User: A tryptophan in a helix lies at the heart of this site on a DUF2442 domain-containing protein from Nitrospira. How does an antibody Fv engage it?

Target: MVTNEPRISTIEVSDETITAQLTDGRKISVPLVWSWRLTNATPEQRKNFQIIGNGHGVHWPDVDEDISAIGMLEGLPARPVKHPV

Starting Fv: VH: EVQLQESGPSLVKPSQTLSLTCSVTGDSSKIKFWSWIRKFPGNKLEYMGYIHILDITGYHPSLKSRISITRDTSKNQYYLQLNSVTTEDTATYYCASLQQNVWGAGTTVTVSS VL: DIVLTQSPATLSVTPGDSVSLSCRASQSVLNQLHWYQQKSHESPRLLIKYASTLESGIPSRFSGSGSGTDFTLSINSVETEDFGMYFCQQGYDPNVTFGGGTKLEIK

Predicted structure:
């Protein structure tokens, strides 16, 4: 099924950013610190991801983190909105 | 290599505000989160909270109403303010980057009349 | 809050003994459990990260195991410099918590 919705083909987690390569050729980066769990993950844990929802999202099982393609485009964190503590 | 050092008063009166400074020297480019942790008499550790590179803070729920963590990147410093202290805030205070495993030496603060 | 319960509270041993310290989490923290040593008048010293990875510069007599909710720090053949406090710390949640500590003391 082909849709206009963004789909992630691969993802890379660096020391600074989370970067998604989209199937339509776009590349989207968000700051790593948006994800406490990916920030605190090892390089090996950051590399162990699963593309889910036919490219609509990514799951990292080792740290229990999820990020959606739409969330990256709209600038929304994968988890519930901000912790105003 | 990076180093953290706490500074501030060693004695604060009840009801006053405790203000501490953490000075960061060396290569701090890998630090993403700046934290404050305290150790009470009796050897109990409490994570007080953090500020990160985008200036979002997260605080311990029991401190949320009276804590503030801020930073000044031009001075390479970050700060703790704890309002309305009581004798129960007597502790050794540490600044730290947990992700980089860097801790200051700690500064002991006594809250007493 | 994720509560970390350490046991025993105090462990009295003779140098040369091998010991195990327990940390139990109130919910799964995956492998985001770390072990620290703290001696009097010193900052906490990281020993084990991610449940089982030895921190650089830490003697190999220290080891860690466990995942999820049940974790163990082991010291094989305790040396005199090992006496002090030991804390576990979870980093799974941004509301970071420490265990109550285990005091390792000379018998």

Reply: Both chains meet the target's Trp36, through heavy-chain Phe33 and Tyr50 and light-chain Gly91, Pro94 and Val96. All structures and binding outcomes here are computer predictions, not measurements. Numbering runs sequentially along each chain, and residues without a chain label belong to the target. Each mutant is compared with the template, the best design so far.

User: What happens with heavy-chain D55G and light-chain G91F?

Reply: Heavy-chain Asp55 has no stable contact, while light-chain Gly91 hydrogen-bonds to Trp36 through its backbone. Predicted affinity is higher, and this becomes the template. The phenylalanine keeps that bond and rests against Asn40, plausibly filling empty space, although the loss of the aspartate may also contribute.

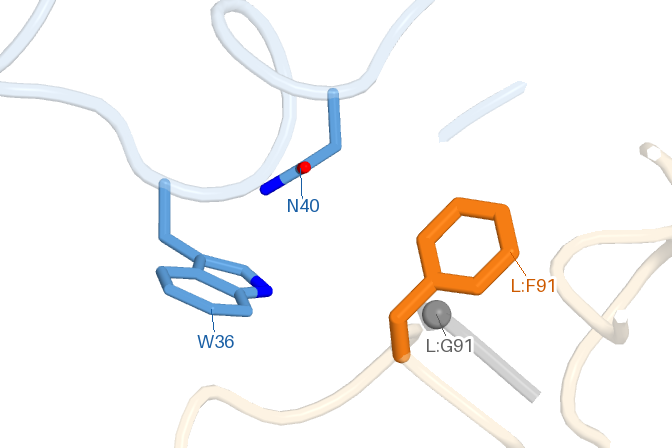
Light-chain G91F beside Trp36 and Asn40, with the old side chain gray, the new one orange and target residues blue. These views use one predicted model apiece and draw its polar contacts as dashes; some don't hold up in repeat predictions, and the text doesn't count them.

User: And light-chain Q32L/P94A?

Reply: The glutamine grazes Asn40, Gln45, Asp62 and Val63, and the proline lies against Trp36 and Pro80. The mutant ranks far lower, with no reliable binding mode. Alanine may loosen CDR-L3, or leucine may suit its largely polar surroundings poorly.

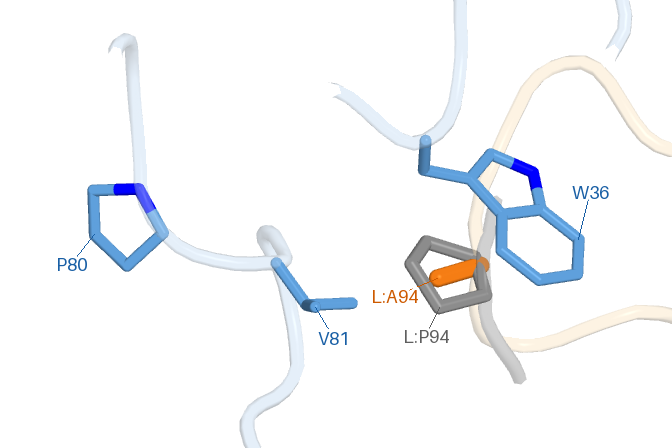
Light-chain P94A with Trp36, Pro80 and Val81.

User: What about heavy-chain K32Y/F33P?

Reply: In CDR-H1, the lysine bonds to the Asp15 backbone and touches Val33, while the phenylalanine spans Val33, Trp36 and Thr39. Predicted affinity decreases sharply. Tyrosine only skims Val33 and proline only skims Trp36, so the loop probably loses both polar and hydrophobic support.

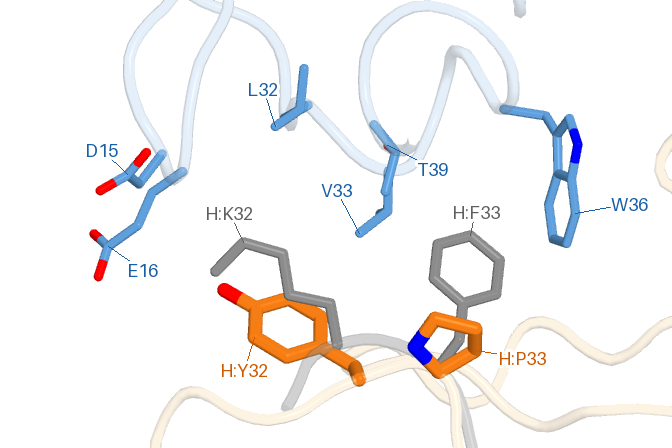
Heavy-chain K32Y/F33P with Asp15, Val33, Trp36 and Thr39.

User: How does light-chain L30V/Y92F fare?

Reply: The leucine contacts Val63. The tyrosine lies along Arg37 and Asp64 and hydrogen-bonds to both, using its backbone for Arg37. This is a much poorer predicted binder. The Fv shifts, valine scarcely reaches Asp62, and phenylalanine retains only packing on Arg37. Heavy-chain Lys32, Ile53 and Leu54 leave Val33 as heavy-chain Ile56 meets it. Losing the hydroxyl that can bond to Asp64 may contribute.

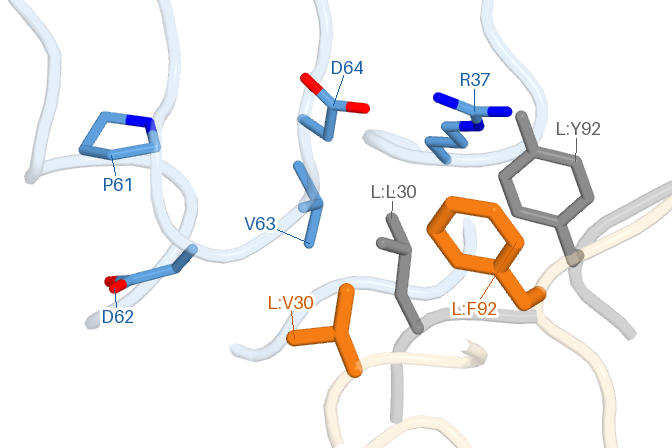
Light-chain L30V/Y92F with Arg37, Asp62, Val63 and Asp64.

User: What does light-chain Y92K/N95T do?

Reply: It replaces that same tyrosine on Arg37 and Asp64, along with an asparagine that has no lasting contact. The pair is predicted to boost binding and is carried forward. Lysine keeps the backbone bond and packing with Arg37 and forms a salt bridge with Asp64, while the threonine stays out of contact. Light-chain Asp93 now pairs with Arg37. These attractions may outweigh having two positive charges close together.

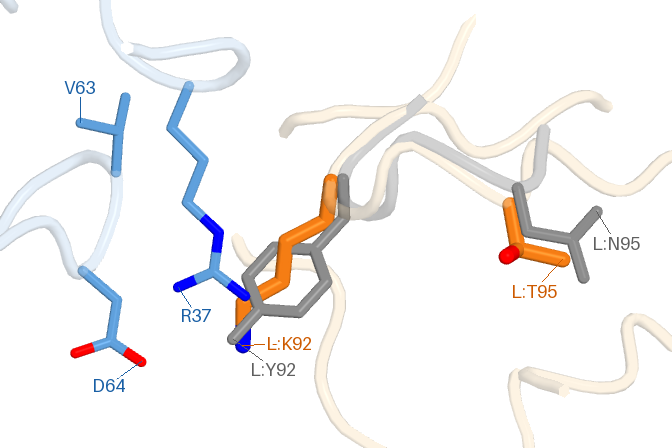
Light-chain Y92K/N95T with Arg37, Val63 and Asp64.

User: And heavy-chain F33L with light-chain L30I?

Reply: The phenylalanine covers Val33, Trp36 and Thr39, and the original leucine touches Val63. Predicted affinity is much lower. The new leucine reaches only Trp36, and heavy-chain Gln99 trades Asn40 for the Thr39 backbone. Isoleucine spreads across Asp62, Val63 and Asp64. Thinner coverage of the helix, or a hydrophobic group against acids, could be responsible.

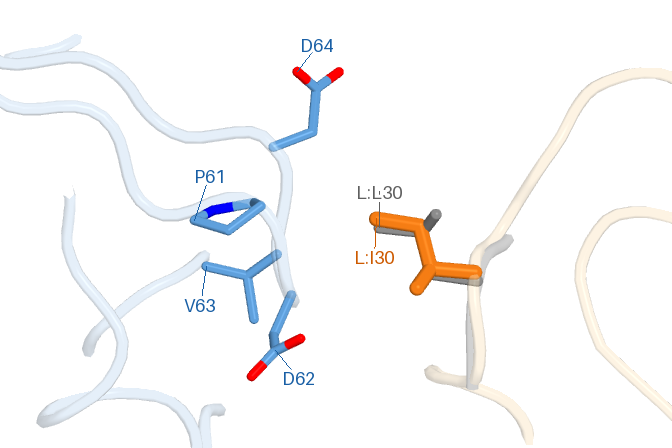
Light-chain L30I with Asp62, Val63 and Asp64.

User: What about light-chain L30M/Y50L?

Reply: Besides the leucine on Val63, this replaces a CDR-L2 tyrosine that bonds to the Asn40 backbone and rests on Thr42. It is predicted to diminish binding greatly. Methionine meets Asp62 and Asp64 instead of Val63, and light-chain Asp93 loses its salt bridge. The new leucine hardly reaches Thr42 and has no hydroxyl to offer Asn40, a likely part of the cost.

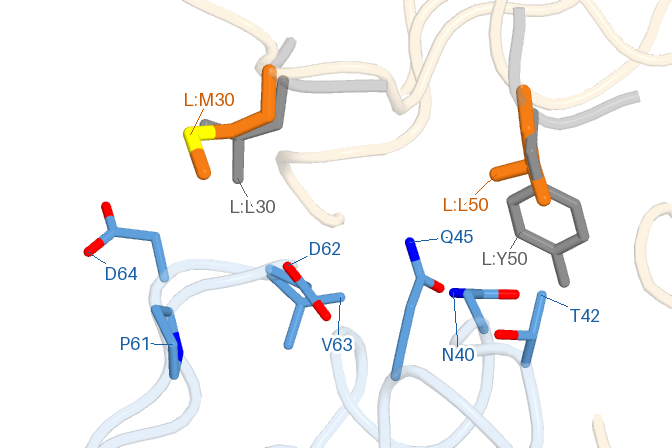
Light-chain L30M/Y50L with Asn40, Thr42, Asp62, Val63 and Asp64.

User: How does heavy-chain H52Q/Q99N compare?

Reply: The histidine touches Val33, and the CDR-H3 glutamine packs and hydrogen-bonds with Asn40. Predicted affinity is essentially unchanged, so the template stays. The new glutamine still meets Val33, but the shorter asparagine only brushes Asn40. That hydrogen bond may be dispensable, or offset by heavy-chain Lys32 settling against Asp15 and Thr39.

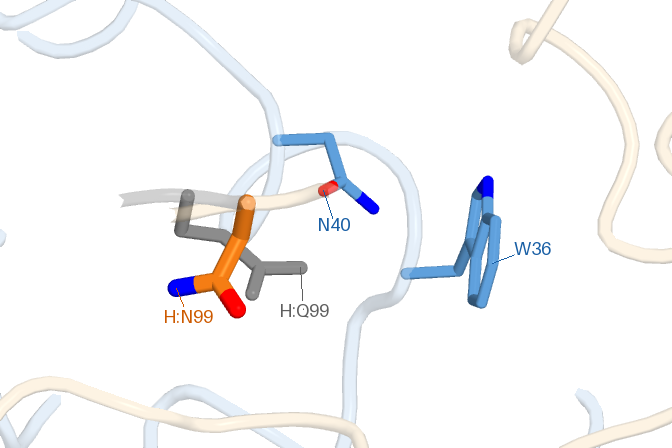
Heavy-chain Q99N with Trp36 and Asn40.

User: And heavy-chain H52N/Q99L?

Reply: The same contacts with Val33 and Asn40 are involved. Predicted affinity increases, making this the template. Asparagine holds on to Val33, and leucine lies across Thr39 and Asn40. Heavy-chain Phe33 exchanges Val33 for Asn40, and heavy-chain Lys32 gains Thr39. Covering this helix surface may matter more than bonding to it, though neither substitution is isolated.

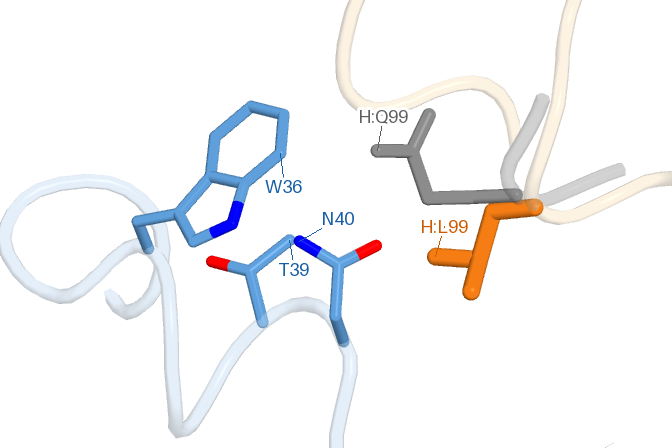
Heavy-chain Q99L with Trp36, Thr39 and Asn40.

User: What follows from heavy-chain L54W with light-chain D93W?

Reply: The CDR-H2 leucine sits on Pro31 and Val33, while the aspartate in this template just grazes Trp36. The mutant is a far poorer predicted binder, and its placement is uncertain. Either bulky indole might crowd the interface.

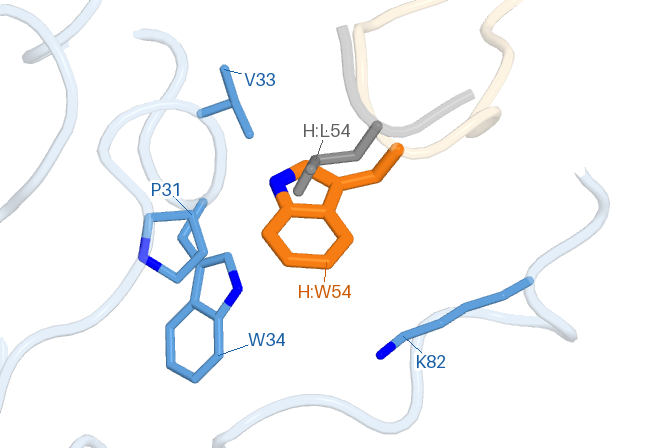
Heavy-chain L54W with Pro31, Val33 and Trp34.

User: And heavy-chain F33T/L54Y?

Reply: The phenylalanine now covers Trp36, Thr39 and Asn40, and the leucine covers Pro31 and Val33. Predicted affinity is far lower. Tyrosine preserves the leucine's contacts, but threonine makes no stable ones, and heavy-chain Lys32 lets go of Asp15, Val33 and Thr39. This suggests the small polar residue leaves CDR-H1 unsupported.

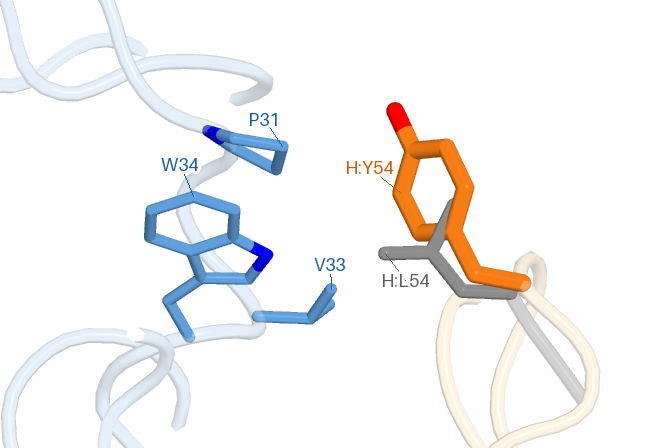
Heavy-chain L54Y with Pro31, Val33 and Trp34.

User: What about light-chain Y50N/V96W?

Reply: The tyrosine engages the Asn40 backbone and Thr42, and the valine touches Trp36. This mutant ranks much lower and yields no dependable complex. Asparagine may be too short to stand in for tyrosine, or tryptophan too large beside Trp36.

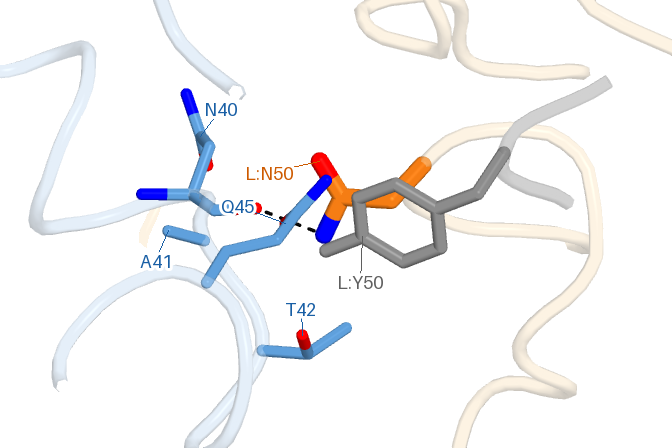
Light-chain Y50N with Asn40, Thr42 and Gln45.

User: How about heavy-chain F33I with light-chain N31R?

Reply: The phenylalanine contacts Trp36, Thr39 and Asn40, and the asparagine hydrogen-bonds to Gln45. Predicted affinity stays about level, and the template is retained. Isoleucine keeps Trp36 and Thr39, so an aromatic ring seems unnecessary here. Arginine finds no steady partner, and light-chain Lys92 loses its bond and packing with Arg37. The contacts do not explain why these losses cost so little.

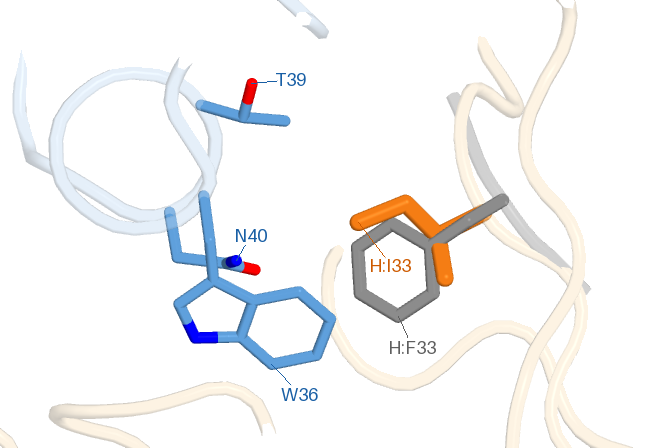
Heavy-chain F33I with Trp36, Thr39 and Asn40.

User: And heavy-chain N52D with light-chain F91L?

Reply: The asparagine touches Val33, while the phenylalanine rests on Asn40 and bonds to Trp36 through its backbone. Predicted affinity decreases steeply, with no trustworthy binding mode. A charge against hydrophobic Val33 could be costly, as could removing the ring from Asn40.

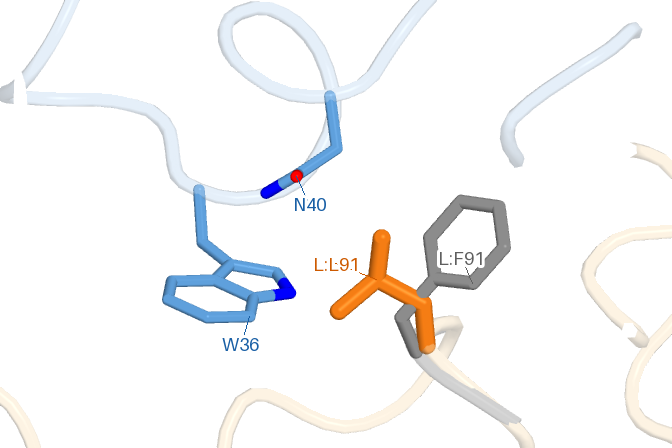
Light-chain F91L laid onto the template's pose, with Trp36 and Asn40.

User: What does heavy-chain F33W with light-chain Q32N do?

Reply: The phenylalanine spans Trp36, Thr39 and Asn40, and the glutamine lightly touches Gln45 and Val63. The pair is predicted to diminish binding markedly. The Fv moves, putting the new tryptophan on Val33 and Trp36 and leaving the asparagine without a stable contact. Heavy-chain Tyr50 loses Trp36, and heavy-chain Lys32 loses Thr39 and its Asp15 backbone bond. The larger ring may be displacing its neighbours.

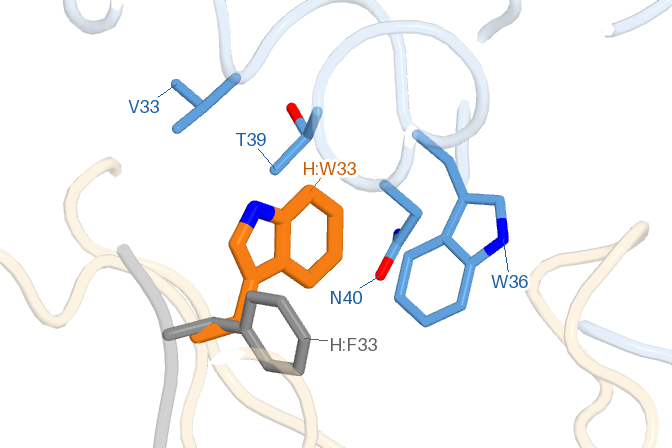
Heavy-chain F33W with Val33, Trp36, Thr39 and Asn40.

User: And heavy-chain L54G with light-chain F91L?

Reply: The leucine covers Pro31 and Val33, and the phenylalanine engages Trp36 and Asn40. The mutant ranks lower. Glycine scarcely meets Val33. The new leucine keeps the backbone bond but packs against Trp36 instead of Asn40, and light-chain Gln32 gains a bond to the Asn40 backbone. Reduced packing probably explains the decline. Because light-chain F91L still allows a defined complex here, heavy-chain N52D is the likelier cause of the earlier uncertain placement.

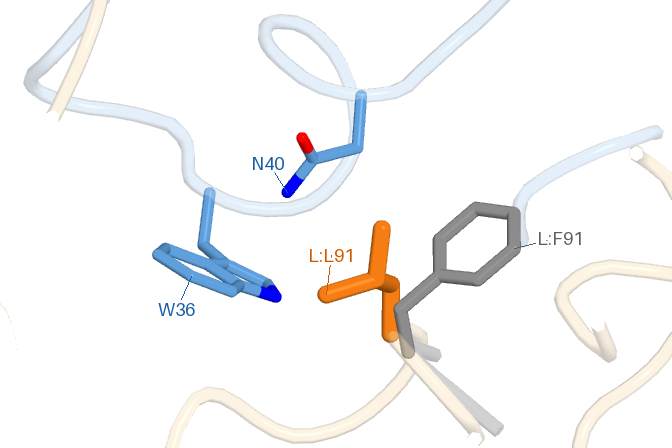
Light-chain F91L with Trp36 and Asn40.

User: Which design ranks highest overall?

Reply: The one combining heavy-chain H52N/D55G/Q99L with light-chain G91F/Y92K/N95T. Its predicted affinity is far higher than that of the starting Fv, and its interface is modelled with confidence.

Final Fv: VH: EVQLQESGPSLVKPSQTLSLTCSVTGDSSKIKFWSWIRKFPGNKLEYMGYINILGITGYHPSLKSRISITRDTSKNQYYLQLNSVTTEDTATYYCASLLQNVWGAGTTVTVSS VL: DIVLTQSPATLSVTPGDSVSLSCRASQSVLNQLHWYQQKSHESPRLLIKYASTLESGIPSRFSGSGSGTDFTLSINSVETEDFGMYFCQQFKDPTVTFGGGTKLEIK

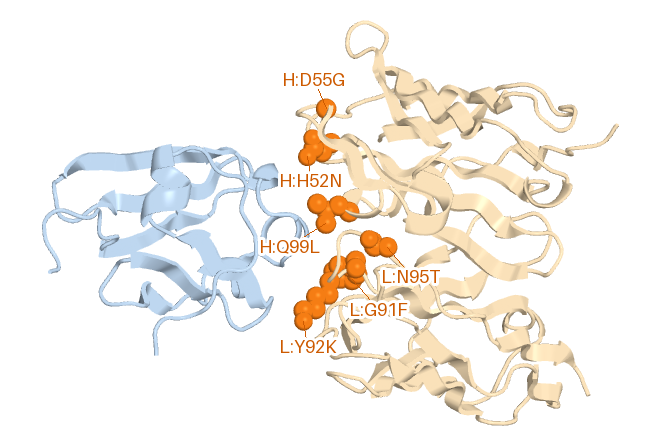
The final complex, with the target pale blue, the Fv pale orange and side chains that differ from the start as orange spheres.

User: So what does this target want from a binder?

Reply: The predictions favor close, mostly hydrophobic coverage of the helical surface from Val33 to Asn40, though paired substitutions leave individual contributions uncertain. Trp36 is enclosed by heavy-chain Phe33 and Tyr50 and light-chain Pro94 and Val96. Isoleucine can replace that phenylalanine, whereas mutants with proline, leucine, threonine or tryptophan there rank far lower. Light-chain Phe91 and heavy-chain Leu99 cover Asn40, while Val33 suits a neutral residue at heavy-chain position 52 and leucine at 54.

Around this core, the predictions favor heavy-chain Lys32 by Asp15, light-chain Lys92 by Asp64, light-chain Tyr50 at the Asn40 backbone and light-chain Leu30 on Val63. They argue against adding tryptophans, placing an acid beside Val33, or shortening the side chains that reach these polar partners.